# Nanobody mutants against a transposase domain protein

The target was Transposase IS891/IS1136/IS1341 domain-containing protein.

Target sequence: MLIEISNGELVDKVSILEIKNKKIAQKEKRKNVEKEYTYLKKKMKIIGIRSQSKEYKNLFEINLKIWNLEDKIRQIEKKKNFGNEFINLARSIYFQNDKRAILKKQINIKTNSLFSEEKELPNYK

Starting nanobody, numbered sequentially: EVQLVESGGGLVQAGGSLRLSCAASGFISTLDIVGWYRQAPGKQRVVVASIFGETVTDYPDSVKGRFTISRDNAKNTVYLQMNSLKPEDTAVYYCAKEGDDGLGLNMHWGQGTQVTVSS

All structures and changes in binding described here were computed, not measured.

## 1. p.Gly53Leu

Gly53, in the binder's CDR2, had no lasting contact with the target. The binder with p.Gly53Leu was predicted to bind more avidly than the starting design, and the mutation was kept. The leucine packed against target Leu103, probably adding hydrophobic contact where glycine had no side chain to offer.

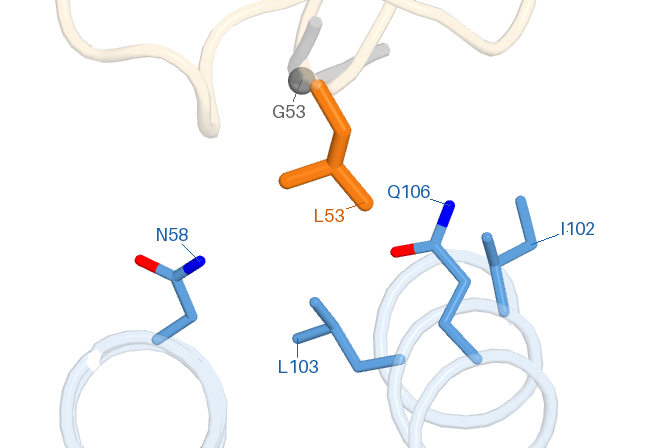
The p.Gly53Leu site, with the old residue gray, the new one orange, and target Asn58, Ile102, Leu103 and Gln106 blue. These views use one predicted model apiece and draw its polar contacts as dashes; the text goes by what most predictions agree on, which may be fewer bonds.

## 2. p.Phe52Tyr, p.Leu103Phe and p.Leu105Trp

CDR2 Phe52 rested on target Lys99 and Ile102. In CDR3, Leu103 grazed target Asn88, Ser92 and Phe95, and Leu105 brushed target Arg91. In this mutant, the binder's predicted hold was far weaker than that of the best design so far. No reliable pose emerged. The larger side chains may have crowded the interface, but none could be blamed individually.

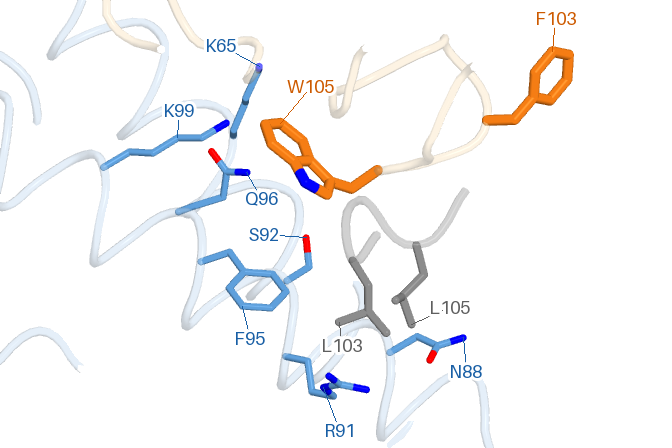
Mutations p.Leu105Trp and p.Leu103Phe, laid onto the earlier pose, with target Asn88, Arg91, Ser92 and Phe95.

## 3. p.Leu31His

CDR1 Leu31 lay against target Asn58, Glu61, Ile62 and Leu103, and its backbone hydrogen-bonded to target Lys99. For p.Leu31His, the prediction was greatly weakened binding relative to the best design so far. The mutant could not be placed with confidence. A flat, polar imidazole was presumably a poor substitute for an aliphatic group on this partly hydrophobic patch.

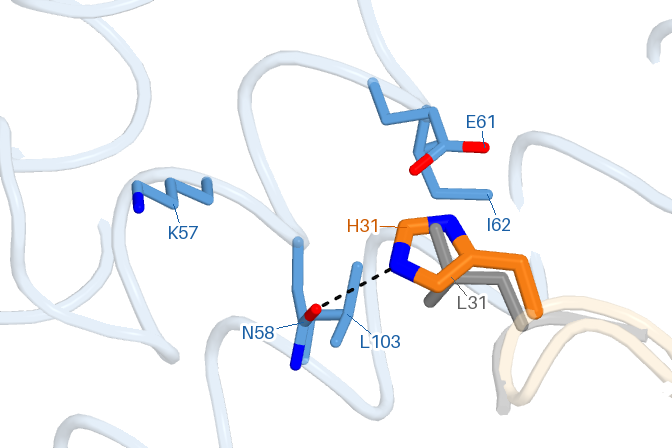
The p.Leu31His site with target Asn58, Glu61, Ile62 and Leu103.

## 4. p.Phe52Ser and p.Leu53Ile

Binder Phe52 covered target Lys99 and Ile102, while its neighbor Leu53 met target Leu103. Predicted binding after these two mutations was weaker than for the best design so far. The new contacts were uncertain. Losing the aromatic ring seemed the likelier cause, although the altered branching at position 53 could also have mattered.

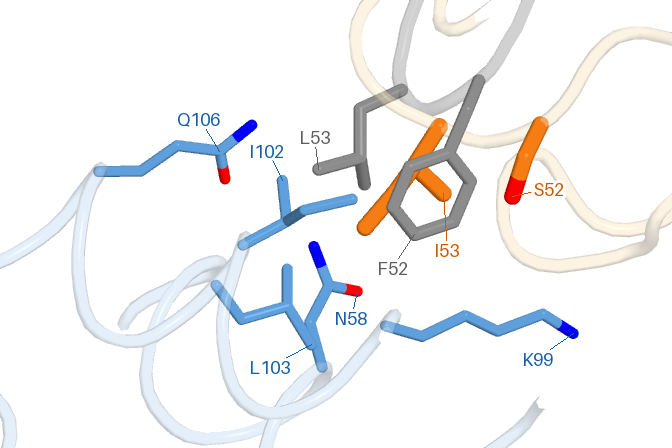
Mutations p.Leu53Ile and p.Phe52Ser with target Lys99, Ile102 and Leu103.

## 5. p.Ser29Ile and p.Phe52Ile

CDR1 Ser29 had no regular partner, whereas binder Phe52 sat on target Lys99 and Ile102. In this mutant, modelled recognition of the target was far poorer than with the best design so far. There was no dependable pose to inspect. Hydrophobicity alone may not have sufficed at position 52, though the CDR1 mutation could have shared the blame.

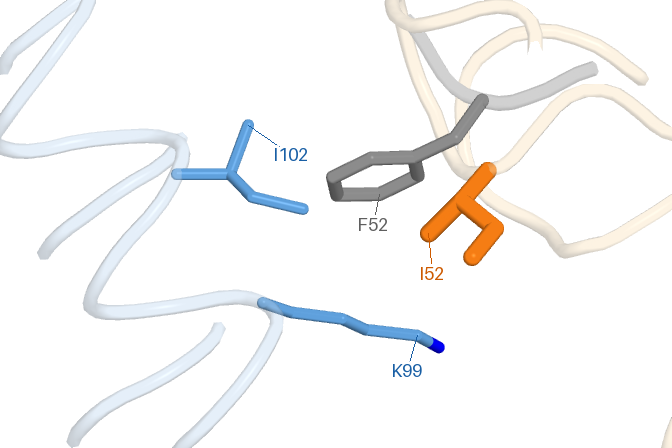
Mutation p.Phe52Ile, superimposed on the earlier pose, with target Lys99 and Ile102.

## 6. p.Leu31Ile and p.Met107Phe

Binder Leu31 touched target Asn58, Glu61, Ile62 and Leu103, while CDR3 Met107 made no persistent contact. The binder with both mutations was expected to bind more avidly than the best design so far, and both were carried forward.

Ile31 exchanged target Leu103 for Lys65, keeping its other packing and its backbone bond to target Lys99. Binder Ser29 and Thr30 gained hydrogen bonds to target Glu61 and Asn58, respectively, and binder Glu98 gained a salt bridge to target Lys65. Isoleucine may have seated CDR1 better. Phe107 found no steady partner, but an indirect contribution remained possible.

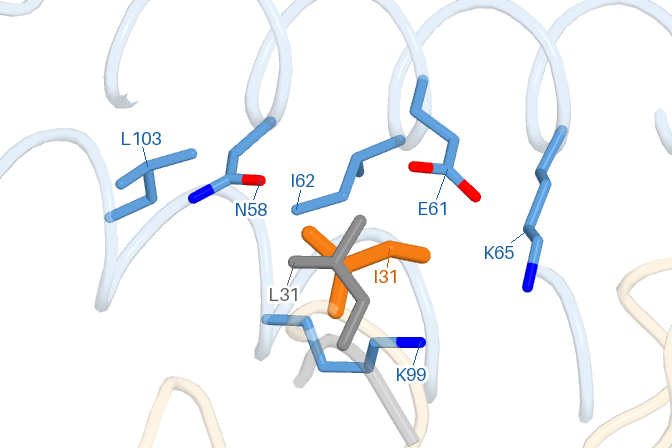
The p.Leu31Ile site with target Asn58, Glu61, Ile62, Lys65 and Lys99.

## 7. p.Thr30Arg and p.Ile31Thr

In CDR1, Thr30 hydrogen-bonded to target Asn58, and Ile31 nestled against target Asn58, Glu61, Ile62 and Lys65. This mutant's computed hold on the target was weaker than that of the best design so far.

Arg30 kept the hydrogen bond and formed a salt bridge with target Glu61, while Thr31 hydrogen-bonded to target Lys65. However, the pose shifted, bringing binder Leu53 onto target Asn58 and Ile62. Binder Ser29 lost its bond to target Glu61, and binder Glu98 its bridge to target Lys65. The new polar contacts apparently did not repay those losses and the reduced hydrophobicity at position 31.

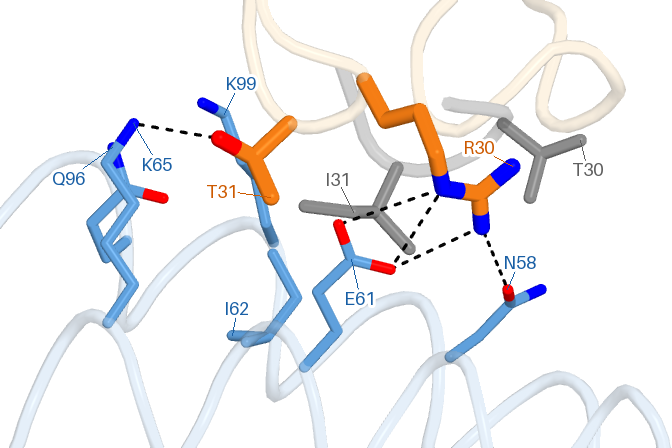
Mutations p.Ile31Thr and p.Thr30Arg with target Asn58, Glu61, Ile62 and Lys65.

## 8. p.Glu98Tyr and p.Leu103Tyr

CDR3 Glu98 formed salt bridges with target Lys65 and Lys99, hydrogen-bonded to target Gln96 and leaned on target Phe95. Binder Leu103 touched target Leu69. The prediction for this pair was much weaker binding than for the best design so far. The pose was unresolved, but removing a carboxylate shared by two lysines was a plausible cause, perhaps compounded by the second tyrosine.

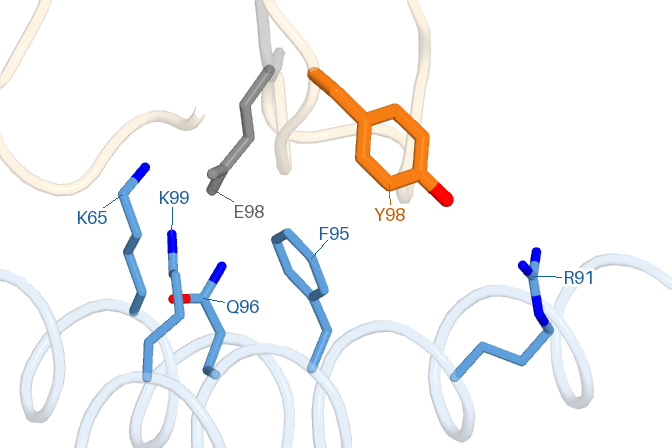
The p.Glu98Tyr site with target Lys65, Phe95, Gln96 and Lys99.

## 9. p.Phe52Gln and p.Leu53Tyr

In CDR2, Phe52 contacted target Lys99 and Ile102, and Leu53 contacted target Leu103. Binding after these mutations was predicted to be far weaker than for the best design so far.

Gln52 made no stable contact, and Tyr53 lay on target Ile102. The binder shifted, its Ile31 leaving target Asn58 and Glu61 as other CDR1 residues engaged target Lys57 and Asn58. Disrupting the CDR2 pair seemed to have unsettled the neighboring loop too.

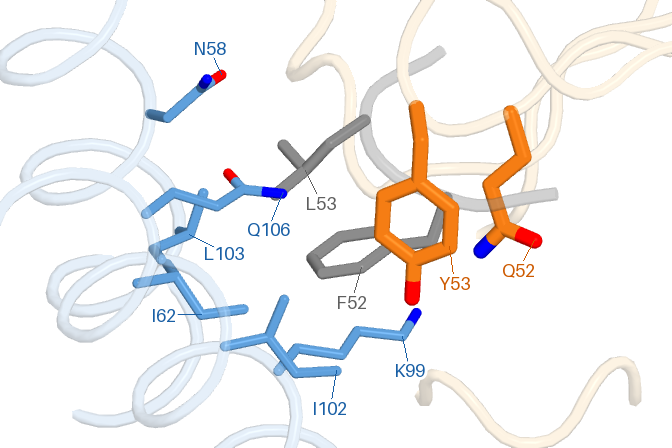
Mutations p.Leu53Tyr and p.Phe52Gln with target Lys99, Ile102 and Leu103.

## 10. p.Ile31Val and p.Leu105Ile

Binder Ile31 packed against target Asn58, Glu61, Ile62 and Lys65, and binder Leu105 against target Arg91. Predicted recognition was intact, about equal to that of the best design so far, and neither mutation was adopted.

Val31 retained its contacts except for target Lys65, and Ile105 moved to target Asn88. Binder Asp32 also approached the like-charged target Glu61. A smaller aliphatic residue apparently preserved the essential packing at position 31.

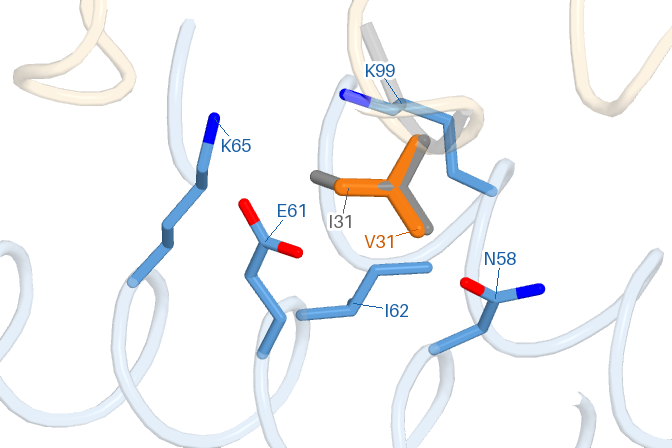
The p.Ile31Val site with target Asn58, Glu61, Ile62 and Lys65.

## 11. p.Thr55Ala and p.Gly102Asp

CDR2 Thr55 only skimmed target Gln106, while the backbone of CDR3 Gly102 hydrogen-bonded to target Gln96. The binder with these mutations was expected to bind less avidly than the best design so far.

Ala55 had no consistent contact, and Asp102 formed a salt bridge with target Lys72 in place of the backbone bond. That may have been a poor trade, or the loop may have needed glycine's flexibility. The alanine's effect could not be separated.

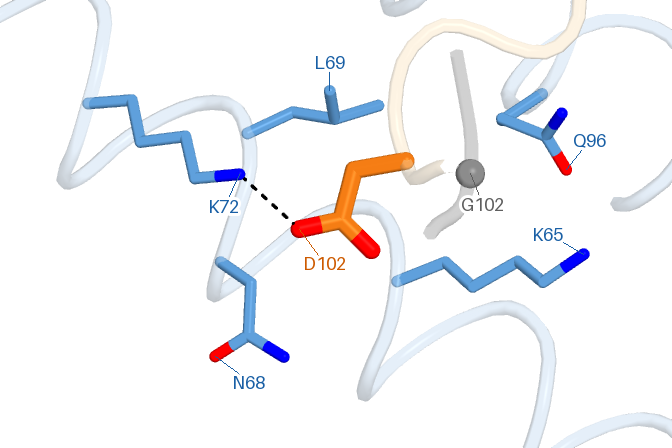
The p.Gly102Asp site with target Lys65, Leu69, Lys72 and Gln96.

## 12. p.Asp58Lys and p.Gly104Val

CDR2 Asp58 hydrogen-bonded to target Asn123, and the backbone of CDR3 Gly104 to target Ser92. In this mutant, the binder's modelled hold was stronger than that of the best design so far, and both mutations were kept.

Val104 preserved the backbone bond and added packing against target Arg91, Ser92 and Phe95. Lys58 had no lasting partner, binder Leu105 left target Arg91, and binder Asp32 came close to target Glu61. The valine's packing plausibly outweighed these costs, although the charge reversal might also have helped.

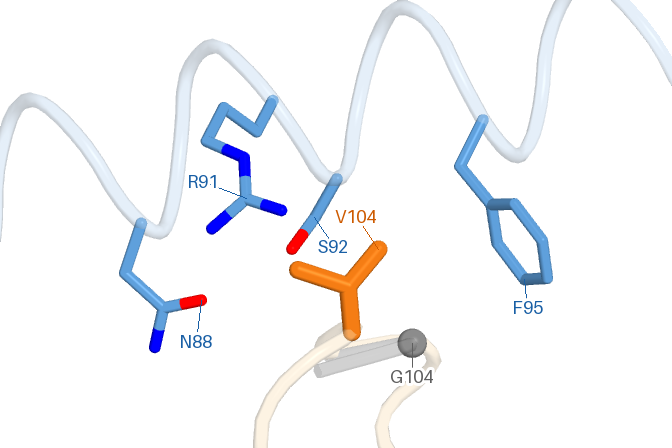
The p.Gly104Val site with target Asn88, Arg91, Ser92 and Phe95.

## 13. p.Glu98Val and p.Leu103Ile

Binder Glu98 made polar links to target Lys65, Gln96 and Lys99, while binder Leu103 lay against target Leu69, Asn88 and Leu89. Here the prediction was sharply weakened binding relative to the best design so far.

Val98 packed only against target Phe95, and Ile103 scarcely reached target Ser92. Losing both the salt bridges and the leucine's packing probably explained the drop, even though binder Asp32 no longer sat near target Glu61.

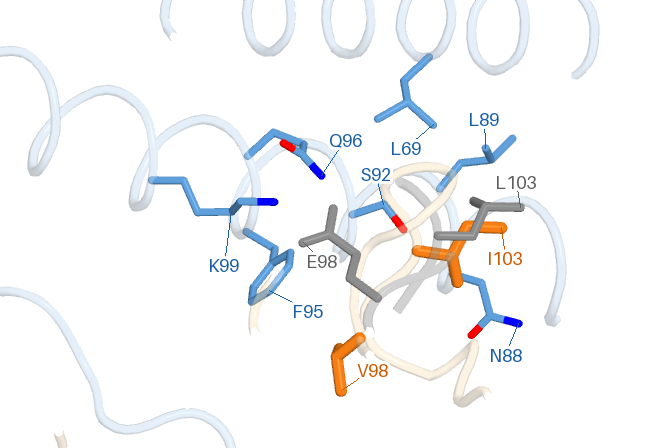
Mutations p.Leu103Ile and p.Glu98Val with target Leu69, Ser92, Phe95 and Lys99.

## 14. p.Asp32Asn, p.Leu103His and p.Leu105Asn

CDR1 Asp32 formed a salt bridge with target Lys65 but lay near target Glu61. Binder Leu103 contacted target Leu69, Asn88 and Leu89, and binder Leu105 met target Asn88. Computed binding after these mutations was stronger than for the best design so far, and all three were retained.

Asn32 hydrogen-bonded to target Lys65. His103 hydrogen-bonded to target Glu85 and packed against it, Asn88 and Leu89. Asn105 only brushed target Asn88, which binder Val104 now contacted. Binder Thr30 lost its bond to target Asn58, and binder Glu98 its bridge to target Lys65. Relief of charge repulsion and the histidine's new bond may together have outweighed those losses.

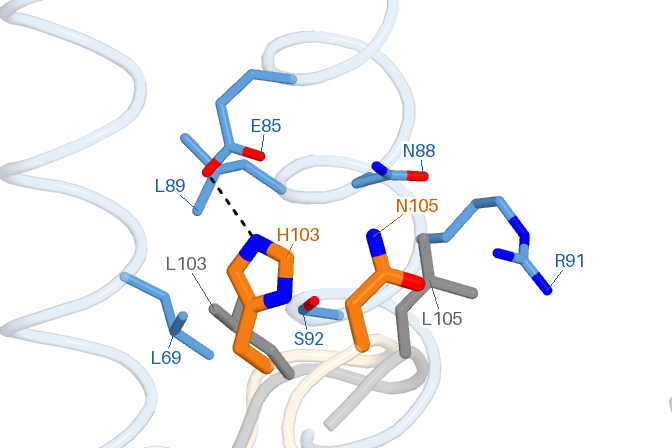
Mutations p.Leu103His and p.Leu105Asn with target Glu85, Asn88 and Leu89.

## 15. p.Ile33Asp, p.Phe52Met and p.Asp101Phe

CDR1 Ile33 and CDR2 Phe52 both pressed on target Lys99, with Phe52 also reaching target Ile102. CDR3 Asp101 lightly touched target Lys65, Leu69 and Lys72. In this mutant, predicted recognition was poorer than with the best design so far.

Asp33 formed a salt bridge with target Lys99, Met52 lost target Ile102, and Phe101 made only glancing contacts. Binder Leu53 picked up target Ile102, and binder Glu98 regained target Lys65. Nonpolar packing around target Lys99 may have been worth more than extra charge pairs, though no mutation was tested alone.

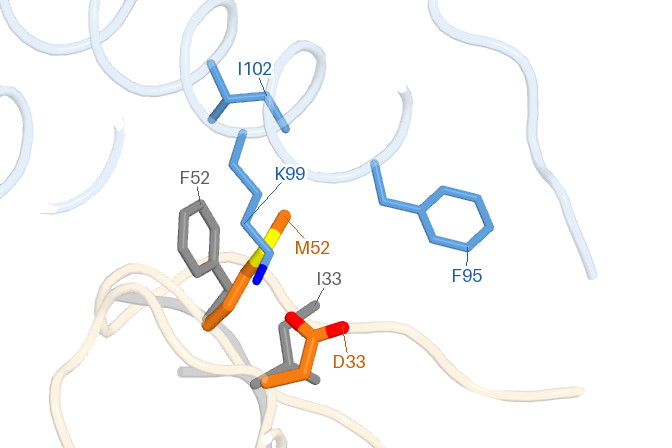
Mutations p.Phe52Met and p.Ile33Asp with target Phe95, Lys99 and Ile102.

## The best design and what the predictions favored

Mutant 14 was the best overall, with far stronger predicted binding than the start and a confidently modelled interface. It carried p.Leu31Ile, p.Asp32Asn, p.Gly53Leu, p.Asp58Lys, p.Leu103His, p.Gly104Val, p.Leu105Asn and p.Met107Phe.

Final sequence: EVQLVESGGGLVQAGGSLRLSCAASGFISTINIVGWYRQAPGKQRVVVASIFLETVTKYPDSVKGRFTISRDNAKNTVYLQMNSLKPEDTAVYYCAKEGDDGHVNNFHWGQGTQVTVSS

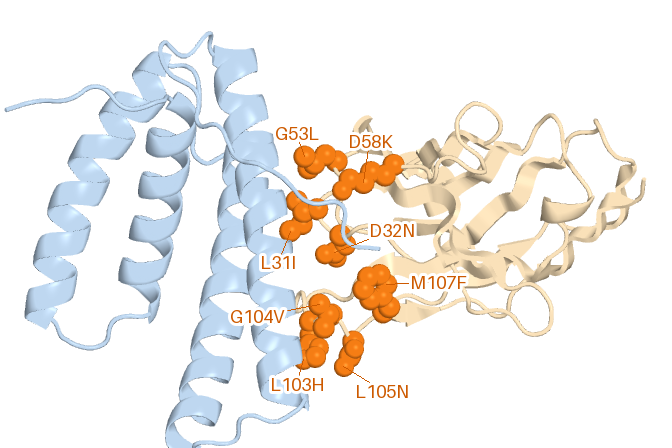
The final complex, with the target pale blue, the binder pale orange and side chains that differ from the start as orange spheres.

On this helical surface, the predictions favored an aliphatic binder residue at 31 against target Ile62, binder Ile33 and Phe52 around target Lys99, and leucine at 53 against target Leu103, the only gain isolated by a single mutation. In CDR3 they favored glutamate at 98 for target Lys99 and Gln96, glycine at 102, histidine at 103 for target Glu85, and valine at 104 against target Arg91 and Ser92. A neutral amide at binder position 32 appeared to suit the opposite charges of target Glu61 and Lys65.

The predictions disfavored polar residues at binder position 31, aspartate at 33 or 102, and every mutant that replaced Phe52 or Glu98, although most of that evidence came from combined mutations. They also argued against adding a salt bridge at the expense of existing packing or a backbone hydrogen bond.